The target is a 2Fe-2S ferredoxin-type domain-containing protein from Alteromonadaceae.

Target sequence: MSQQEGRVIAGGIEVVVDGHHKSILEAYEQAGFTPEFHCREGVCGACRTTLVKGEVEYTQSPLANIPKGQILSCCSKPKGTIEVAELPPFKRKIA

Starting minibinder sequence: PPPGAITKAKVREFILKRPDWKRIVEDVRRLLERGGLPPEARENMRNFYDHSPDAEAELRREGLL

Predicted structure:
Amino acid sequence: MSQQEGRVIAGGIEVVVDGHHKSILEAYEQAGFTPEFHCREGVCGACRTTLVKGEVEYTQSPLANIPKGQILSCCSKPKGTIEVAELPPFKRKIA
Amino acid sequence: PPPGAITKAKVREFILKRPDWKRIVEDVRRLLERGGLPPEARENMRNFYDHSPDAEAELRREGLL
């Protein structure tokens, strides 16, 4: 696993965000999670999630309001390791 | 105006920072037409879409776009 980029952690589960991902949202999708979104562009706010620890950088300027303690996963990337309140649902059931 | 509301001023700044803003307006239009959006997401996208023509016109008159 590449250690060049950041990590998103919740409940002992880790999602790596590497240099190929445009955003945390893309990293979630590649890892098999089903994040909520509609616009992917920072307009609608549906990709908001609670940031528990750490910081993000915004790769594109968002339009939707971002309440304190929240981030837009569709237009941000972690600075190092961050913790969020919860990951999106995983799309694949374990057989 | 209420805090967090998407205003024309915010849309102007968005357009200046996002070269792909026209594509985003079209994507938002399609999402609004399709329906099924949560209320907050729908309101944000509607405000963005409704303000975009006036924001564009202002920026063009100012020579910024």

All structures and binding effects described here, however plausible, are computed predictions rather than measurements.

## Variant 1: R23A/L31A/E40D

With R23A/L31A/E40D, predicted binding is reduced relative to the starting design, which remains the parent sequence. In the parent, binder R23 and E40 form salt bridges with target E41 and R48, respectively, while binder L31 rests against target C39. The variant cannot be placed reliably on the target. Alanine removes most of a side chain and aspartate has less reach than glutamate, so any of these replacements could be responsible.

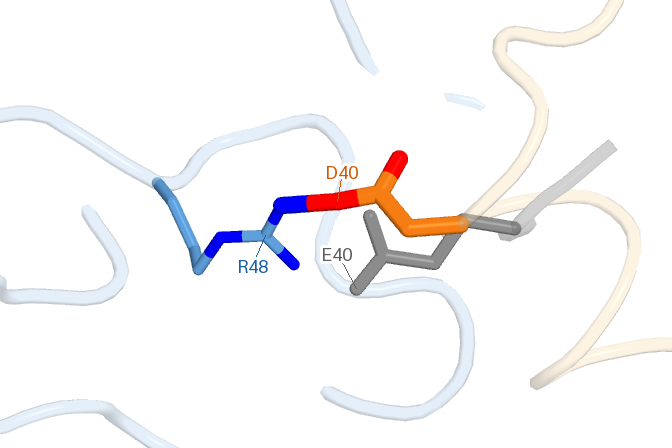
E40D near target R48, with the old side chain in gray, the new one in orange and the target residue in blue. These views use one predicted model apiece and draw its polar contacts as dashes; some don't hold up in repeat predictions, and the text doesn't count them.

## Variant 2: G36R

G36R alone gives a poorer predicted binder and is dropped. Binder G36 lies in a loop without lasting target contact, and the variant has no dependable bound model. Glycine allows backbone shapes that other residues disfavor, which may matter in this loop, but the contacts offer no explanation.

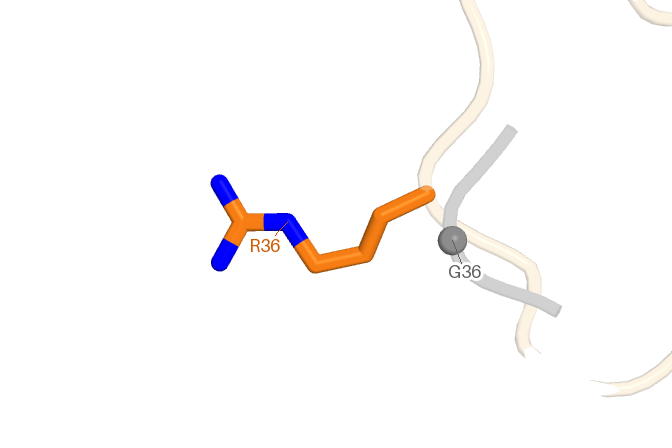
G36R, with no target residue near enough to show.

## Variant 3: A5K/G36R/P38S

Combining A5K/G36R/P38S improves predicted binding, and this becomes the parent sequence. Of these binder loop residues, only P38 previously had a steady contact, with target H38. Now R36 and S38 graze that histidine, and binder K5 brushes target N65. Elsewhere, binder K10 gains a hydrogen bond to target N65, and binder L31 settles against target H38.

Since G36R was unfavorable alone, its effect is presumably altered or outweighed by the accompanying replacements, whose contributions cannot be separated.

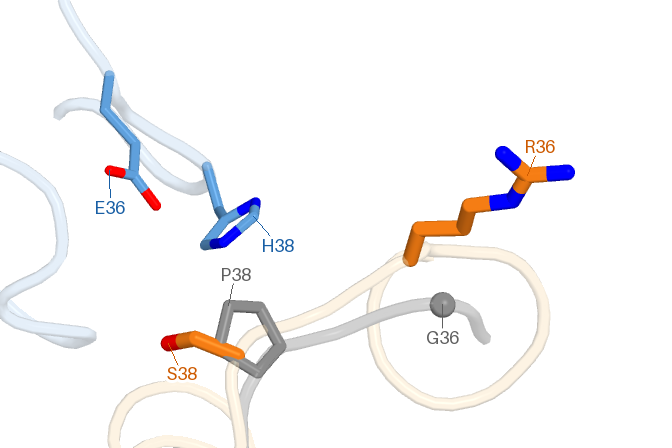
P38S and G36R beside target E36 and H38.

## Variant 4: I6Y/R18H/I24Y

I6Y/R18H/I24Y greatly reduces predicted binding and is set aside. In the parent, binder I6 meets target L63 and binder I24 meets target E41. Binder R18, in a loop, forms a salt bridge with E41 and hydrogen bonds to its backbone and to target Q60. No convincing complex emerges for the variant. Histidine, shorter and mostly neutral, is unlikely to sustain the arginine's network, and the tyrosines may also crowd their sites.

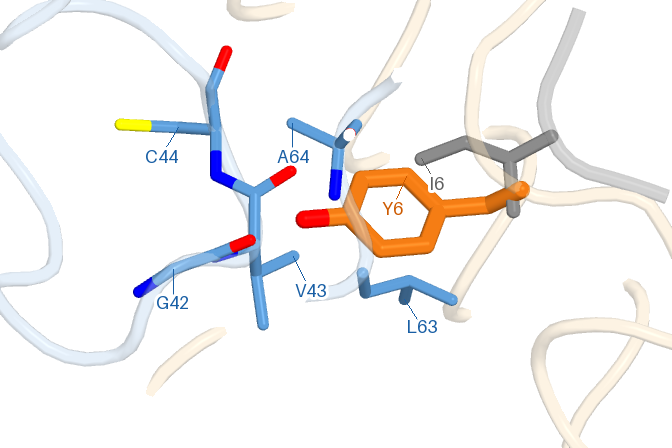
I6Y, with the variant overlaid on the parent's pose, near target G42, V43, C44, L63 and A64.

## Variant 5: I24V

The I24V variant is a poorer predicted binder, so isoleucine stays. Both side chains, on binder helix 2, lie against target E41. Valine is one carbon smaller and may cover the glutamate's nonpolar stem less fully, although the contact itself survives.

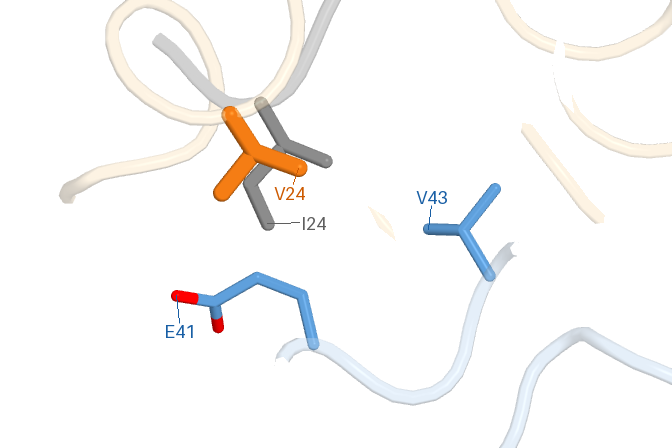
I24V next to target E41 and V43.

## Variant 6: L37V/S38P/R42E

Under L37V/S38P/R42E, predicted binding is sharply reduced, and the parent sequence stands. In the parent's loop, L37 leans on target H38 and S38 skims it, while R42 on helix 3 has no regular target partner. The variant's placement is uncertain. A shorter side chain at 37, a stiffer backbone at 38 or the charge reversal at 42 could each contribute.

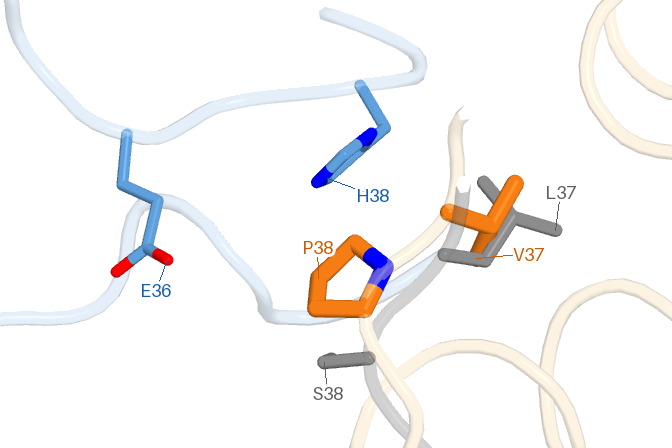
S38P and L37V near target E36 and H38.

## Variant 7: D27K

D27K makes a much better predicted binder and is carried into the parent sequence. Binder D27, on helix 2, had no stable contact with the target. The lysine forms a salt bridge with target E41, donates a hydrogen bond to the backbone of target C39 and lies along both residues. Binder R18 also gains a hydrogen bond to the backbone of target S61, while binder L31 loses its contact with target H38.

The likely explanation combines charge and reach: a short acidic side chain gives way to a long basic one that complements both the glutamate and a backbone carbonyl.

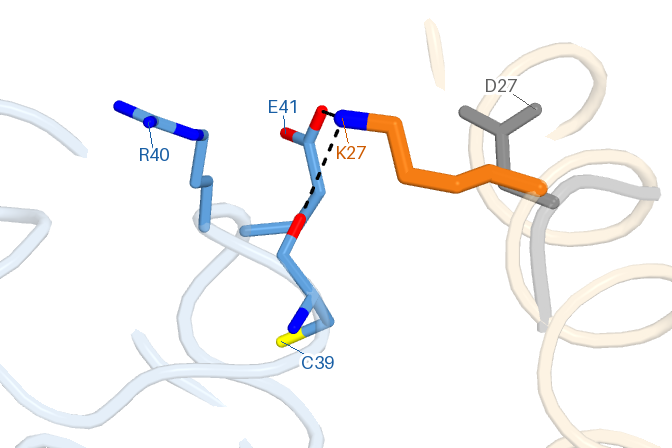
D27K alongside target C39, R40 and E41.

## Variant 8: R46K

R46K leaves predicted binding essentially unchanged and is not adopted. Neither residue at this position on binder helix 3 engages the target consistently, and both are positively charged, which probably explains the indifference.

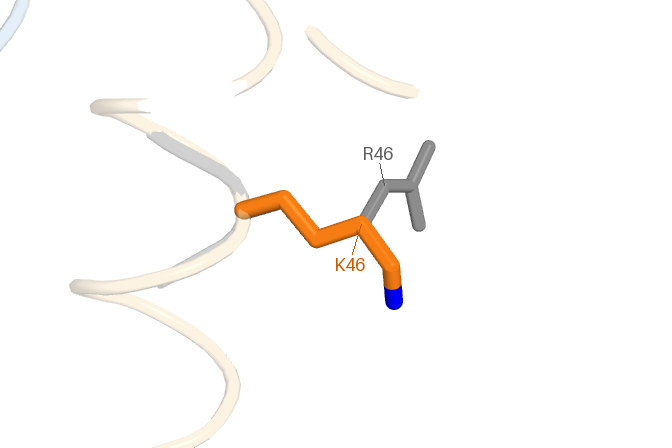
R46K, with no target residue close enough to appear.

## Variant 9: N47Q

With N47Q, predicted binding stays about the same, and the parent sequence keeps N47. The replacement lengthens an amide side chain on binder helix 3 by one carbon, but neither version holds a contact with the target.

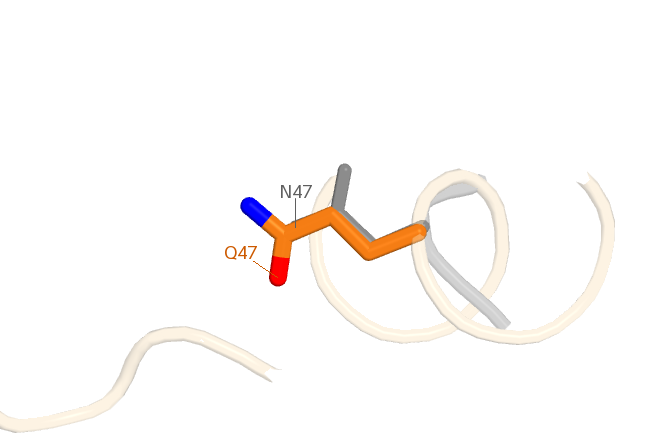
N47Q, with no target residue within drawing range.

## Variant 10: I24V

Applied to the parent sequence that now contains K27, I24V reduces predicted binding and is again discarded. Valine still meets target E41, as isoleucine does, and binder A41 gains a contact with target H38. The same result in two backgrounds suggests that isoleucine fits better here, and it shows that an added contact need not mean an improvement.

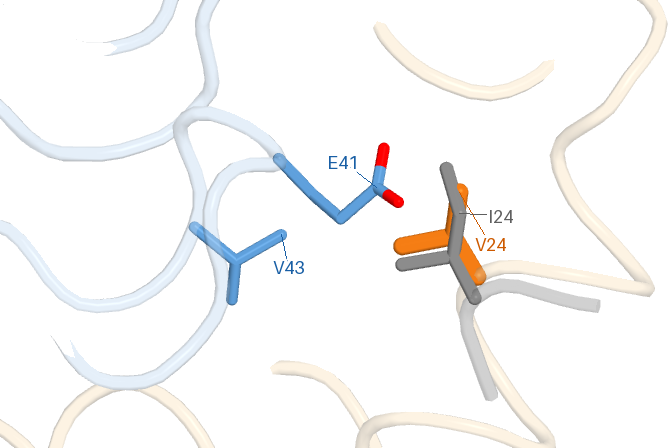
I24V in the K27 background, beside target E41 and V43.

## Variant 11: A41V/P53K/A57K

A41V/P53K/A57K yields a much poorer predicted binder and is not retained. All three positions belong to binder helix 3. A41 sits against target C44, and valine extends this contact to target A46, while positions 53 and 57 have no steady partner before or after.

Binder L31 regains target H38, but binder K10 loses its hydrogen bond to target N65, and binder K17 and R18 both let go of target S61. The larger valine might shift the binder, though the new lysines could also be responsible.

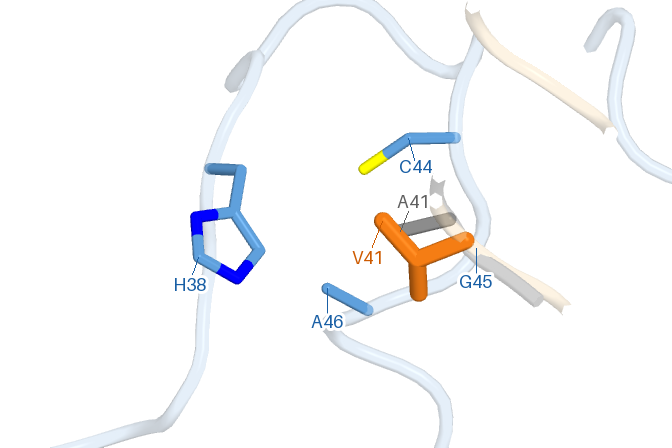
A41V among target H38, C44, G45 and A46.

## Variant 12: P2N/R34E/P53K

For P2N/R34E/P53K, predicted binding is greatly reduced, so the parent sequence is kept. These sites, in the binder's opening loop, helix 2 and helix 3, lack persistent target contacts in either design. Even so, binder G4 and K10 lose their hydrogen bonds to target N65, and binder F14 parts from target V43. An indirect effect on shape or charge distribution is plausible, but cannot be assigned to one replacement.

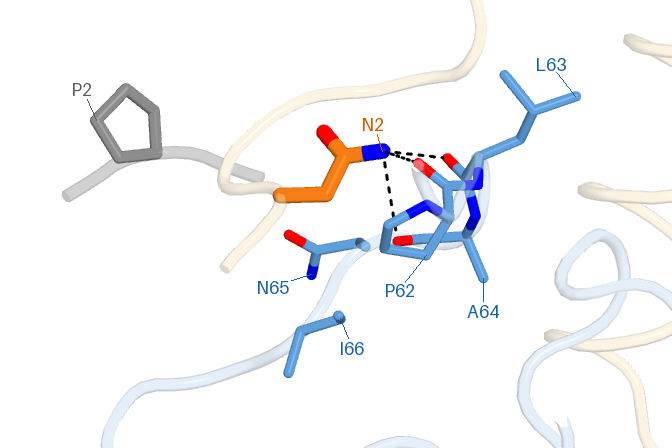
P2N, with the parent overlaid on the variant's pose, near target P62, L63, A64, N65 and I66.

## Variant 13: G4T

The G4T variant is neither a better nor a poorer predicted binder, and glycine remains. In the binder's opening loop, G4 hydrogen bonds through its backbone to target N65, whereas threonine rests against that residue. One interaction may roughly compensate for the other.

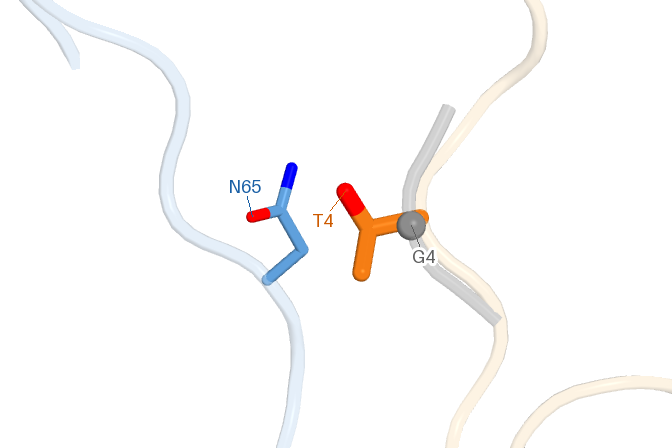
G4T beside target N65.

## Variant 14: I6L/V28R/F48Y

Introducing I6L/V28R/F48Y strongly reduces predicted binding, and none of these replacements is kept. In the parent, binder I6 touches target L63, V28 on helix 2 just reaches target V43, and F48 on helix 3 covers both target residues. The variant gives no trustworthy bound arrangement. A bulky charged arginine or an added hydroxyl may suit this hydrophobic patch badly, and leucine's different branching could also disturb the fit.

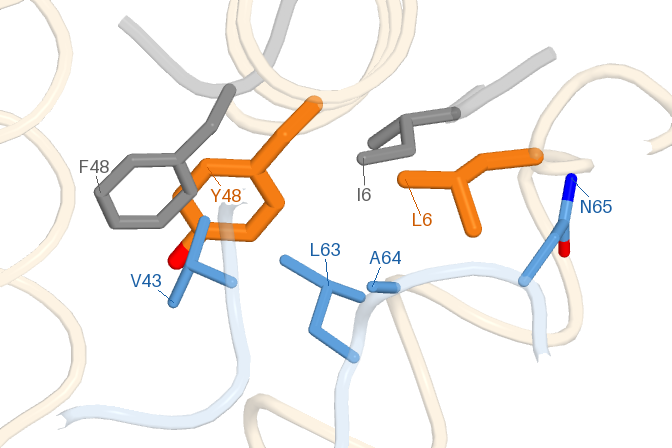
I6L and F48Y near target V43, L63, A64 and N65.

## Variant 15: R23M/I24V/E40M

R23M/I24V/E40M is a far poorer predicted binder, leaving the parent sequence in place. The salt bridges from binder R23 to target E41 and from binder E40 to target R48 disappear. M23 only grazes target E41, V24 stays against it, and M40 lies on target G45 and R48. Binder K17 and R18 also lose contacts around target Q60 and S61, although binder L31 picks up target H38.

Nonpolar contact probably substitutes poorly for these charge pairs, but I24V is unfavorable by itself and may share the responsibility.

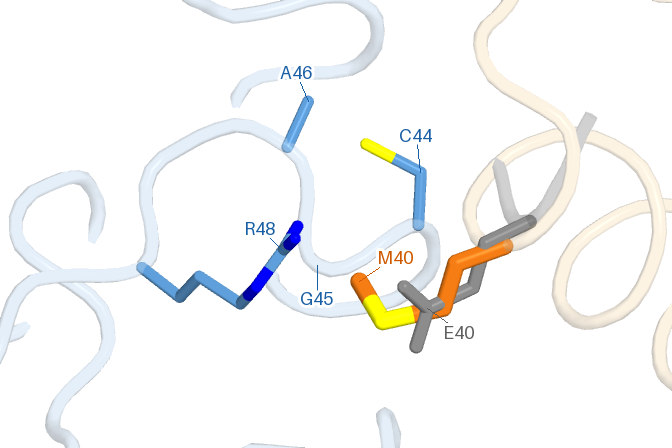
E40M next to target C44, G45, A46 and R48.

## Variant 16: K10E/L31V/A41G

With K10E/L31V/A41G, predicted binding is much reduced, and the variant is dropped. On binder helix 1, K10's hydrogen bond to target N65 gives way to faint glutamate contacts with target L63 and N65. Binder V31 meets target H38 instead of C39, and binder G41 only skims target H38 and C44, where alanine sat against C44. New contacts from binder S38 and M45 to target H38 apparently fail to offset these combined losses.

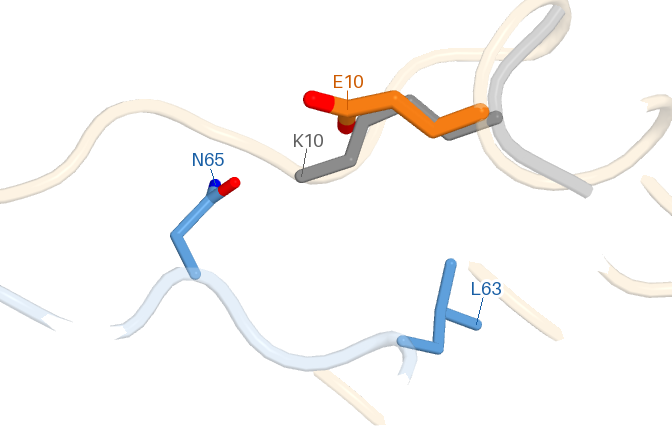
K10E beside target L63 and N65.

## Variant 17: R36P

R36P reduces predicted binding, so arginine is retained. Either residue in this binder loop makes only glancing contact with target H38, leaving the difference unexplained by contacts. Proline may restrict the backbone unfavorably, or the positive charge may help in this background.

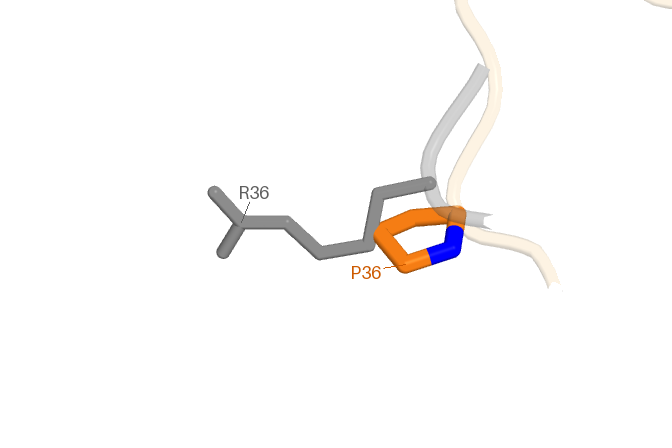
R36P, with no target residue sufficiently close to be drawn.

## The resulting design

The best design carries A5K/D27K/G36R/P38S and is a much better predicted binder than the starting sequence.

Final sequence: PPPGKITKAKVREFILKRPDWKRIVEKVRRLLERGRLSPEARENMRNFYDHSPDAEAELRREGLL

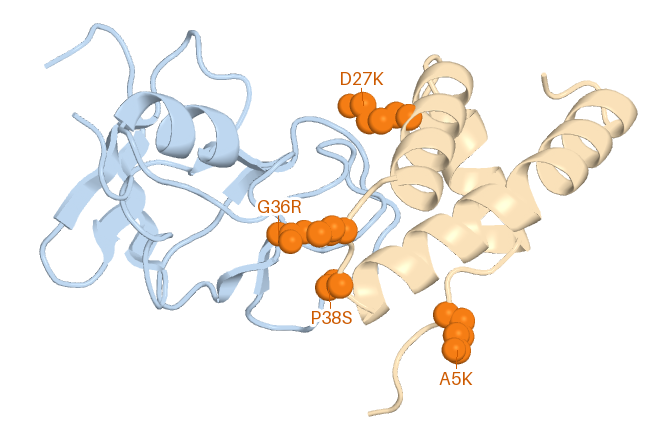
The whole final complex, with the target in pale blue, the binder in pale orange and the side chains of A5K/D27K/G36R/P38S as orange spheres.

The predictions favor long, positively charged side chains around target E41. Binder R18, R23 and K27 all pair with it, and R18 and K27 also hydrogen bond to the target backbone. Lysine at 27 has the clearest support, because it was introduced alone. Nearby, binder position 24 does better with isoleucine than with valine.

The modelled interface also has a nonpolar part. Binder I6, V11, F14 and F48 together cover target V43 and L63. Binder L31 meets target C39, L37 meets target H38, and A41 and M45 meet target C44. Polar interactions complete the fit: binder E40 pairs with target R48, binder N44 hydrogen bonds to the backbone of target C44, and binder K10 and the G4 backbone hold target N65.

The predictions tolerate G4T, R46K and N47Q without benefit. They disfavor proline at binder position 36, and favor arginine there only in designs that also carry K5 and S38. They also argue against removing the salt bridges, reversing the charge of binder K10, or resizing the nonpolar side chains and adding polar groups among them, although most of those cautions rest on replacements made in combination.